The target was a PAS domain-containing protein from Bowmanella.

Target sequence: MPTDALREFIQCLPLPALVAKHTKHSRVNHPTLLVNQQFSNELGYVHSDIPDKHSWWQKVYPDPLYQQVVQRQWELEEELAEREGRQFIRLDVNLTLKNGREKRYRVLSSPCPGLPDYIQVLFIELTP

Starting binder sequence: SSLVKEMQKEQSKGFEKIVELAKEIEKAEDASELVKEVEKIIKSLEKLYKKAEKDPELKGTLYVLNFKKSIDTLKFILEDAKKELEKRKAKQ

All structures were modeled rather than measured, so every effect on binding should be read as a prediction.

The first candidate carried L65E, replacing a helix 3 leucine that grazed target P113. The mutation was predicted to render the binder less sticky toward the target. The glutamate found no steady partner, and binder K69 lost its contact with target F88 and its hydrogen bond to the P111 backbone. The new negative charge may have drawn this nearby lysine away.

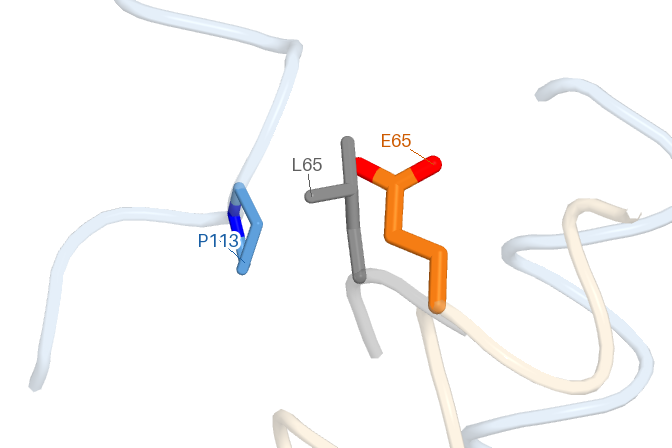
L65E beside target P113, with the old side chain in gray, the new one in orange and target residues in blue. These views use one predicted model apiece and draw its polar contacts as dashes; some don't hold up in repeat predictions, and the text doesn't count them.

A22L enlarged a helix 1 alanine that lightly touched target I124 and L126. The predicted outcome for engagement of the target was essentially no change. Leucine settled against I124, but binder F15 lost contact with target L122, perhaps canceling the gain.

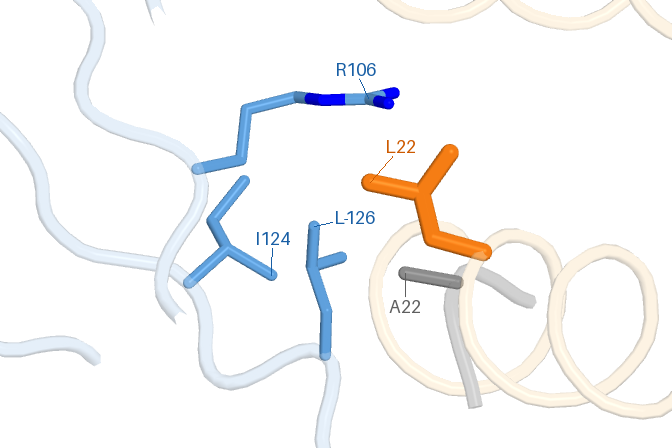
A22L with target R106, I124 and L126.

D80Q removed the charge from a helix 3 aspartate that formed salt bridges with target R90 and R106. In the model, this variant seemed to bind far less strongly than the parent sequence. Glutamine only brushed R90, apparently offering nothing to replace the ion pairs.

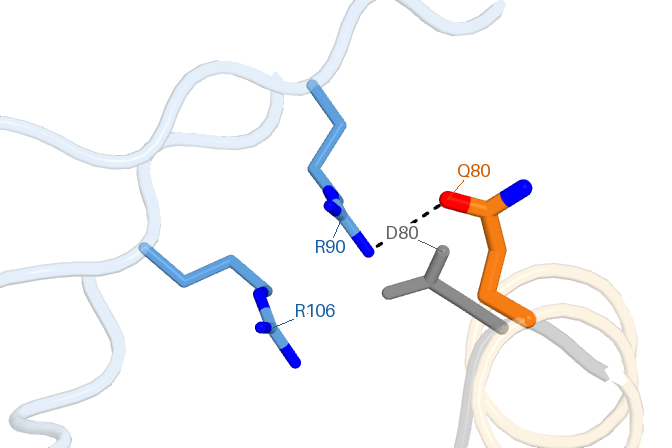
D80Q with target R90 and R106.

F15M replaced a helix 1 ring that rested against target L13, P14, L15 and L122. The computed consequence for complex formation was a large loss. Methionine reached only P14 and L15, suggesting that a slender chain could not cover this broad hydrophobic patch.

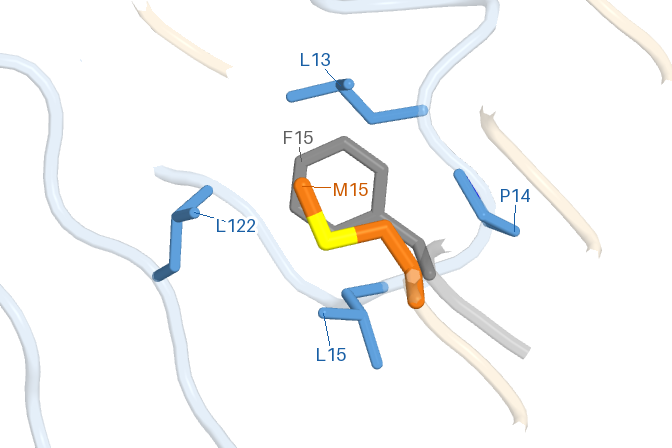
F15M with target L13, P14, L15 and L122.

D80Y put an aromatic ring in place of the aspartate paired with target R90 and R106. It was predicted to be neutral for binding. The binder shifted, and tyrosine lay against target F88, R90, R106 and L108, hydrogen bonding to R106, while helix 1 traded some contacts for others. Unlike glutamine, the ring seemed to supply enough packing to offset the lost salt bridges.

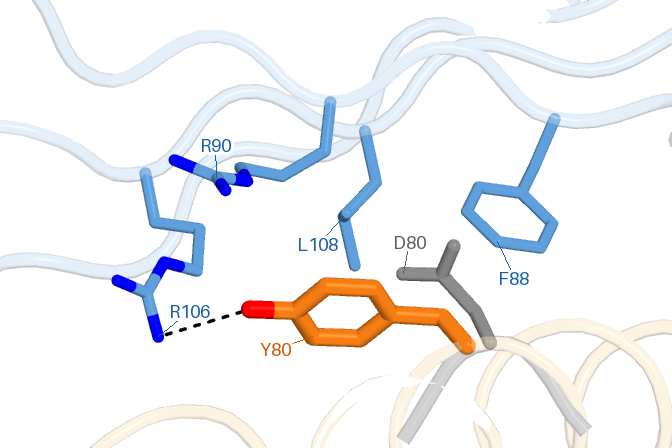
D80Y with target F88, R90, R106 and L108, the old binder superimposed on the new pose.

V19F+F76H changed a helix 1 valine touching target I124 and a helix 3 phenylalanine lying across target F88, R90 and L108. The pair was predicted to be strongly affinity-reducing. No reliable binding pose emerged, so the new contacts were unknown. Crowding at position 19 or poorer hydrophobic cover at 76 could have been responsible.

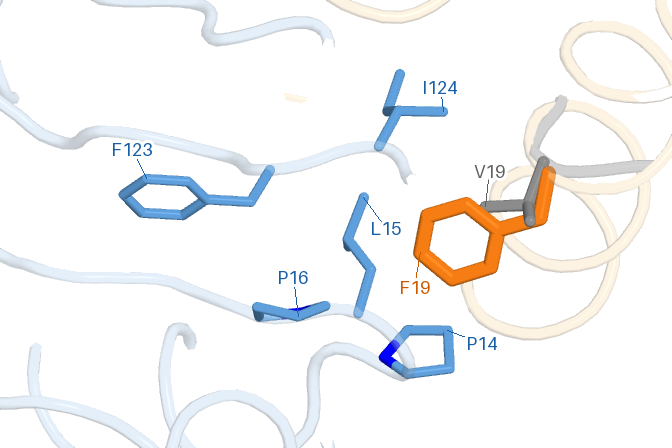
V19F with target P14, L15, P16, F123 and I124, the variant superimposed on the earlier pose.

F76M+I77R altered the same phenylalanine and its neighbor, an isoleucine touching target L108. The mutations were predicted to make the binder much less sticky. Again the model could not place the binder with confidence. Losing the ring and bringing a charge toward a hydrophobic surface were both plausible causes, but they could not be separated.

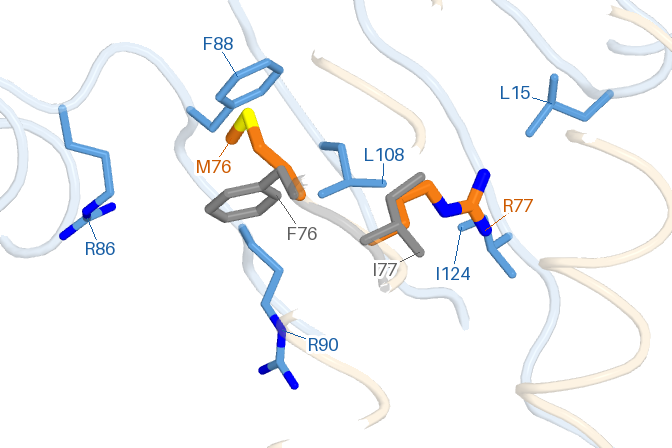
F76M+I77R with target L15, R86, F88, R90, L108 and I124, the variant superimposed on the earlier pose.

N66S shortened a helix 3 asparagine that leaned on target F9. Modeled engagement of the target was about the same. Serine also touched F9, implying that the amide had contributed little.

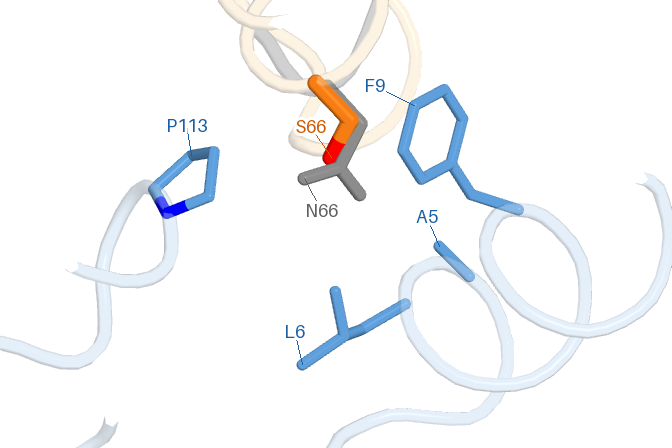
N66S with target A5, L6, F9 and P113.

K69T replaced a helix 3 lysine that ran along target F88 and P113 and hydrogen bonded to S110 and the P111 backbone. This candidate was expected to bind less strongly than the parent sequence. Threonine retained only the P113 contact and was probably too short to reach the other partners.

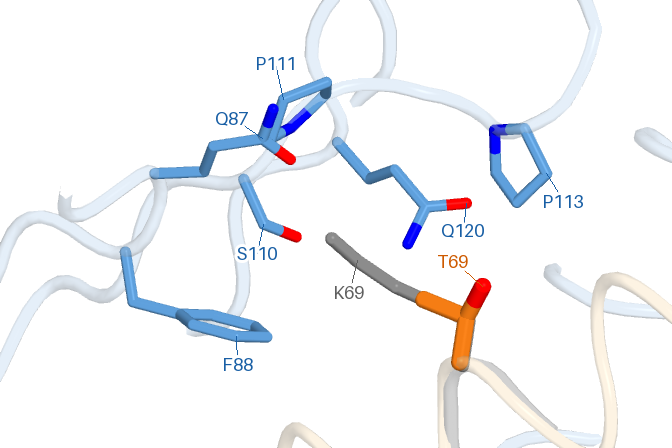
K69T with target Q87, F88, S110, P111, P113 and Q120.

A22D introduced a charge at the alanine bordering target I124 and L126. For complex formation, the prediction was a large loss. Aspartate only skimmed target R106, E125 and L126, while binder E26 lost its contact with L126 and binder K69 its bond to target P111. Since leucine had been tolerated, the likely problem was an acid beside hydrophobic side chains and E125.

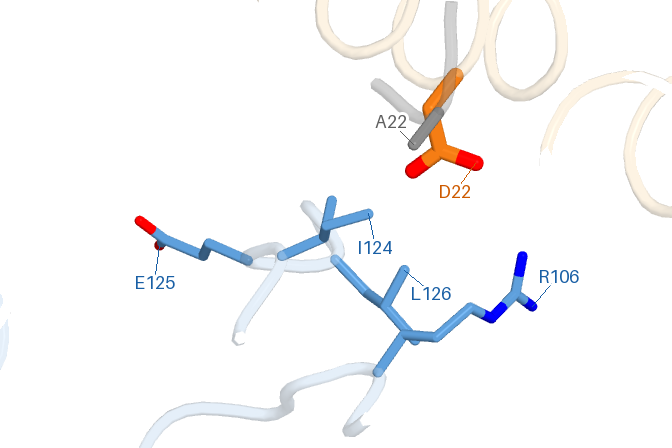
A22D with target R106, I124, E125 and L126.

K69F substituted a ring for the lysine that touched target F88 and P113 and bonded to S110 and P111. It was computed to be unfavorable for binding. Phenylalanine rested against S110 and P113 but gave up the hydrogen bonds and the F88 contact, so bulk alone seemed an inadequate substitute.

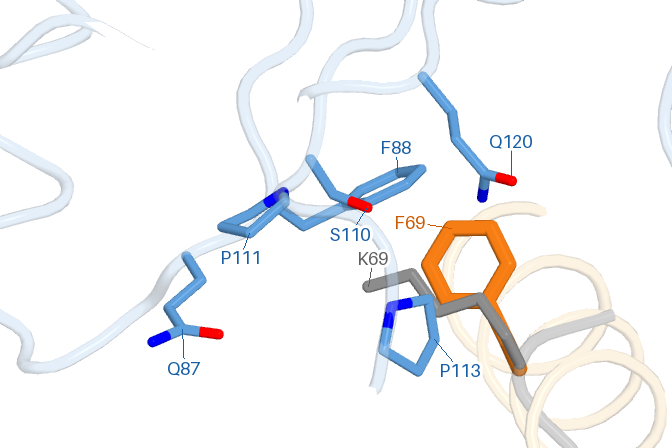
K69F with target Q87, F88, S110, P111, P113 and Q120.

N66M placed a longer, nonpolar side chain where asparagine had touched target F9. It was predicted to be affinity-enhancing, and this candidate became the parent sequence. Methionine contacted target L6, F9, I10 and P113, and binder Y63 also came against F9, although binder L62 left target T3. Methionine appeared to fill a hydrophobic recess that neither asparagine nor serine could reach into.

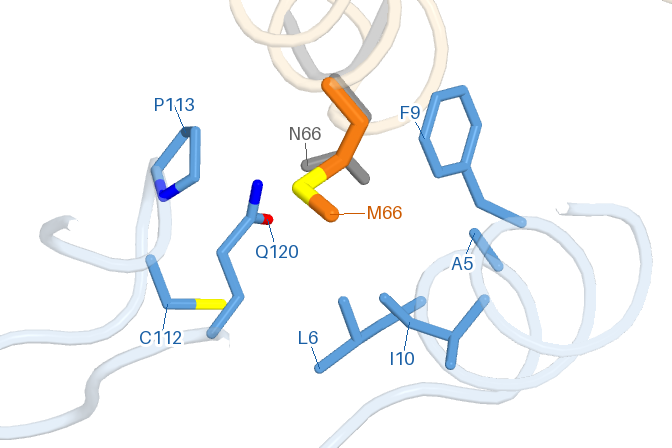
N66M with target A5, L6, F9, I10, C112, P113 and Q120.

F67Q+K69E changed a helix 3 phenylalanine that grazed target F9 and reversed the charge of the lysine bonded to target S110 and P111. The pair left the binder much less sticky in the prediction. Q67 still grazed F9, whereas E69 kept only target P113, and binder Y63 lost its F9 contact. Glutamate could not donate the lysine's hydrogen bonds, a plausible cause, though F67Q may have shared in the loss.

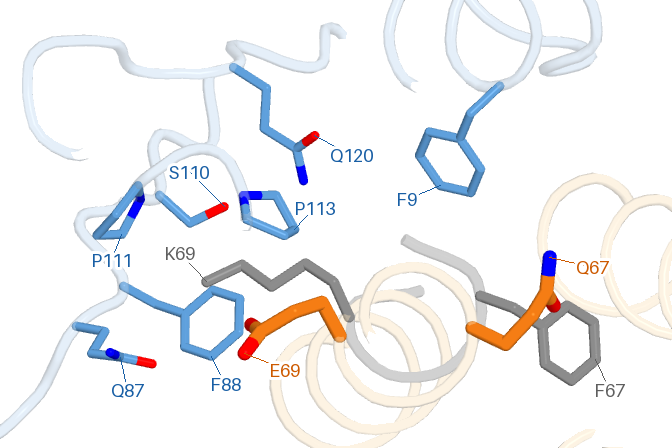
F67Q+K69E with target F9, Q87, F88, S110, P111, P113 and Q120.

Q11I+I77L replaced a helix 1 glutamine touching target F9 and the isoleucine that by then contacted both target L108 and I124. The predicted outcome for engagement was an improvement, and both mutations joined N66M in the parent sequence. I11 made no steady target contact, and L77 kept the same partners. Binder V19 gained target L15 and binder K69 a hydrogen bond to target Q87, while binder E26 lost a salt bridge with target R106. A subtle reseating of the helices may have helped, but neither mutation could be credited alone.

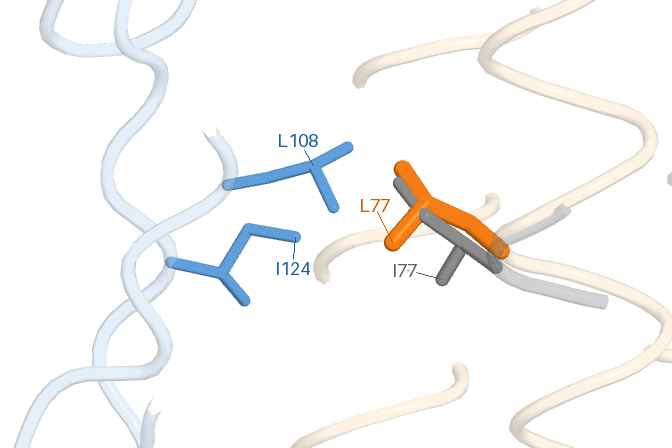
I77L with target L108 and I124.

Q8K+T61K put lysines at a helix 1 glutamine that brushed target C12 and a loop threonine with no lasting target contact. The modeled variant seemed to bind about as strongly as the parent sequence, which was kept. K8 formed a salt bridge with target E8, and K61 remained unengaged. An ion pair at the edge of the interface probably gained little in competition with water.

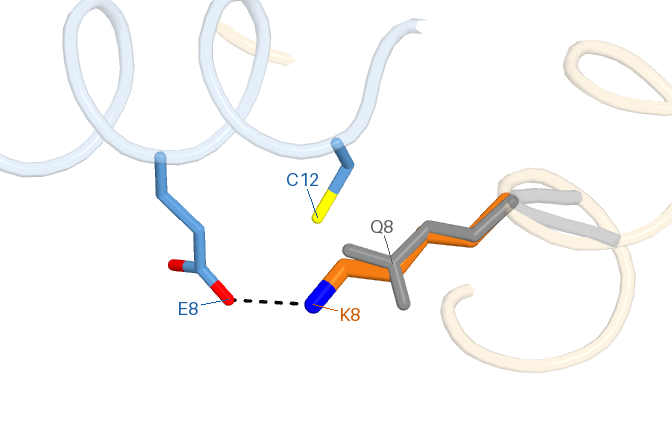
Q8K with target E8 and C12.

E16K+L65K changed a helix 1 glutamate resting on target P14 and the leucine grazing target P113. The pair made no appreciable difference to predicted complex formation. Each lysine preserved the earlier contact. The P14 contact presumably depended on the carbon chain rather than its charge, and position 65 accepted lysine here despite its earlier response to glutamate.

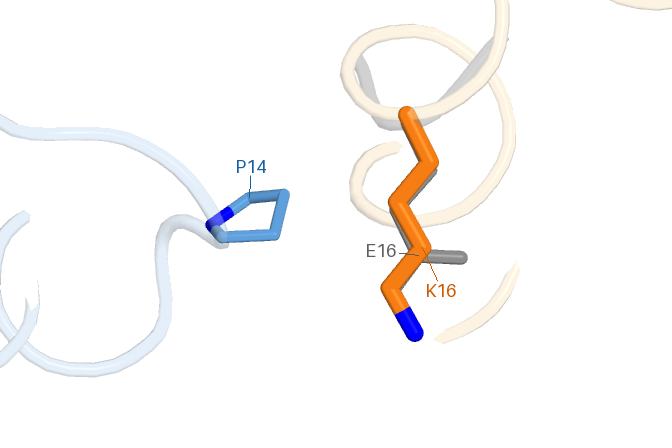
E16K with target P14.

Y63W enlarged a helix 3 ring lying against target F9. It was modeled as neutral for binding. Tryptophan had the same partner, so its extra surface apparently went unused.

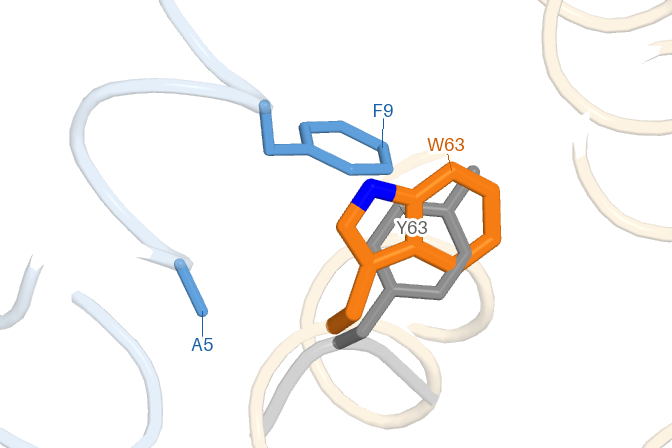
Y63W with target A5 and F9.

K23N+K69M replaced a helix 1 lysine barely reaching target E125 and the lysine that bonded to target Q87, S110 and P111 while touching F88 and P113. The combination was predicted to be affinity-neutral and was not carried forward. N23 hydrogen bonded to the target's E125 backbone and to T127. M69 lost the lysine's hydrogen bonds but lay along target F88, P111 and P113. Methionine may have mimicked the lysine's long carbon chain, or the new bonds from N23 may have masked a loss.

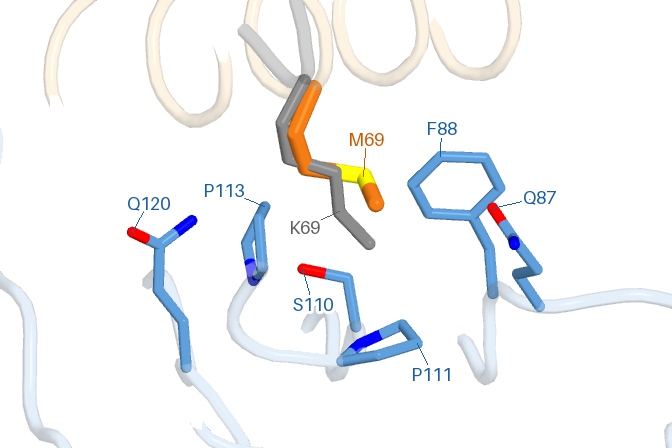
K23N+K69M, shown at position 69 with target Q87, F88, S110, P111, P113 and Q120.

The best design was Q11I+N66M+I77L. It was predicted to bind far better than the starting binder, with a confidently modeled interface.

Final binder sequence: SSLVKEMQKEISKGFEKIVELAKEIEKAEDASELVKEVEKIIKSLEKLYKKAEKDPELKGTLYVLMFKKSIDTLKFLLEDAKKELEKRKAKQ

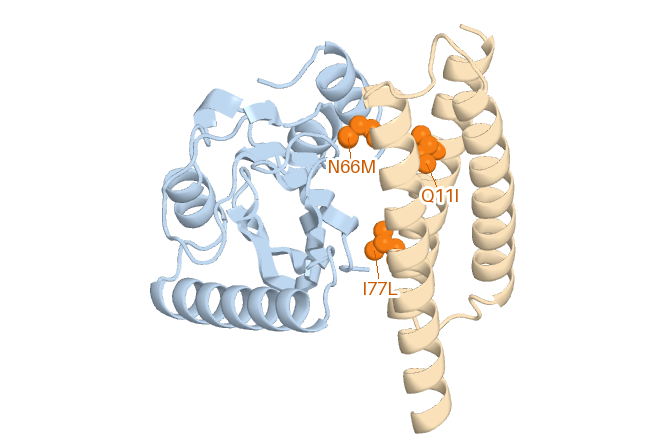
The final complex, with the target in pale blue, the binder in pale orange and side chains that differ from the start as orange spheres.

The predictions favored a largely hydrophobic interface on binder helices 1 and 3, supported by well-placed polar groups. Position 15 favored an aromatic ring over target L13, P14, L15 and L122, and position 66 a long nonpolar chain among target L6, F9, I10 and P113. The best design also kept binder V19 and L77 against target I124 and binder F76 across target F88, R90 and L108, although these positions were varied only in pairs.

Position 69 favored lysine, which combined reach with hydrogen bonding, and methionine matched it only alongside K23N. Position 80 favored either aspartate paired with target R90 and R106 or tyrosine lying against them. The predictions argued against acids at binder positions 22, 65 and probably 69, threonine or phenylalanine at 69, methionine at 15 and glutamine at 80. Extra charge or bulk at the rim brought little predicted benefit, whereas the clearest gain from a single mutation came from filling hydrophobic space beside target F9.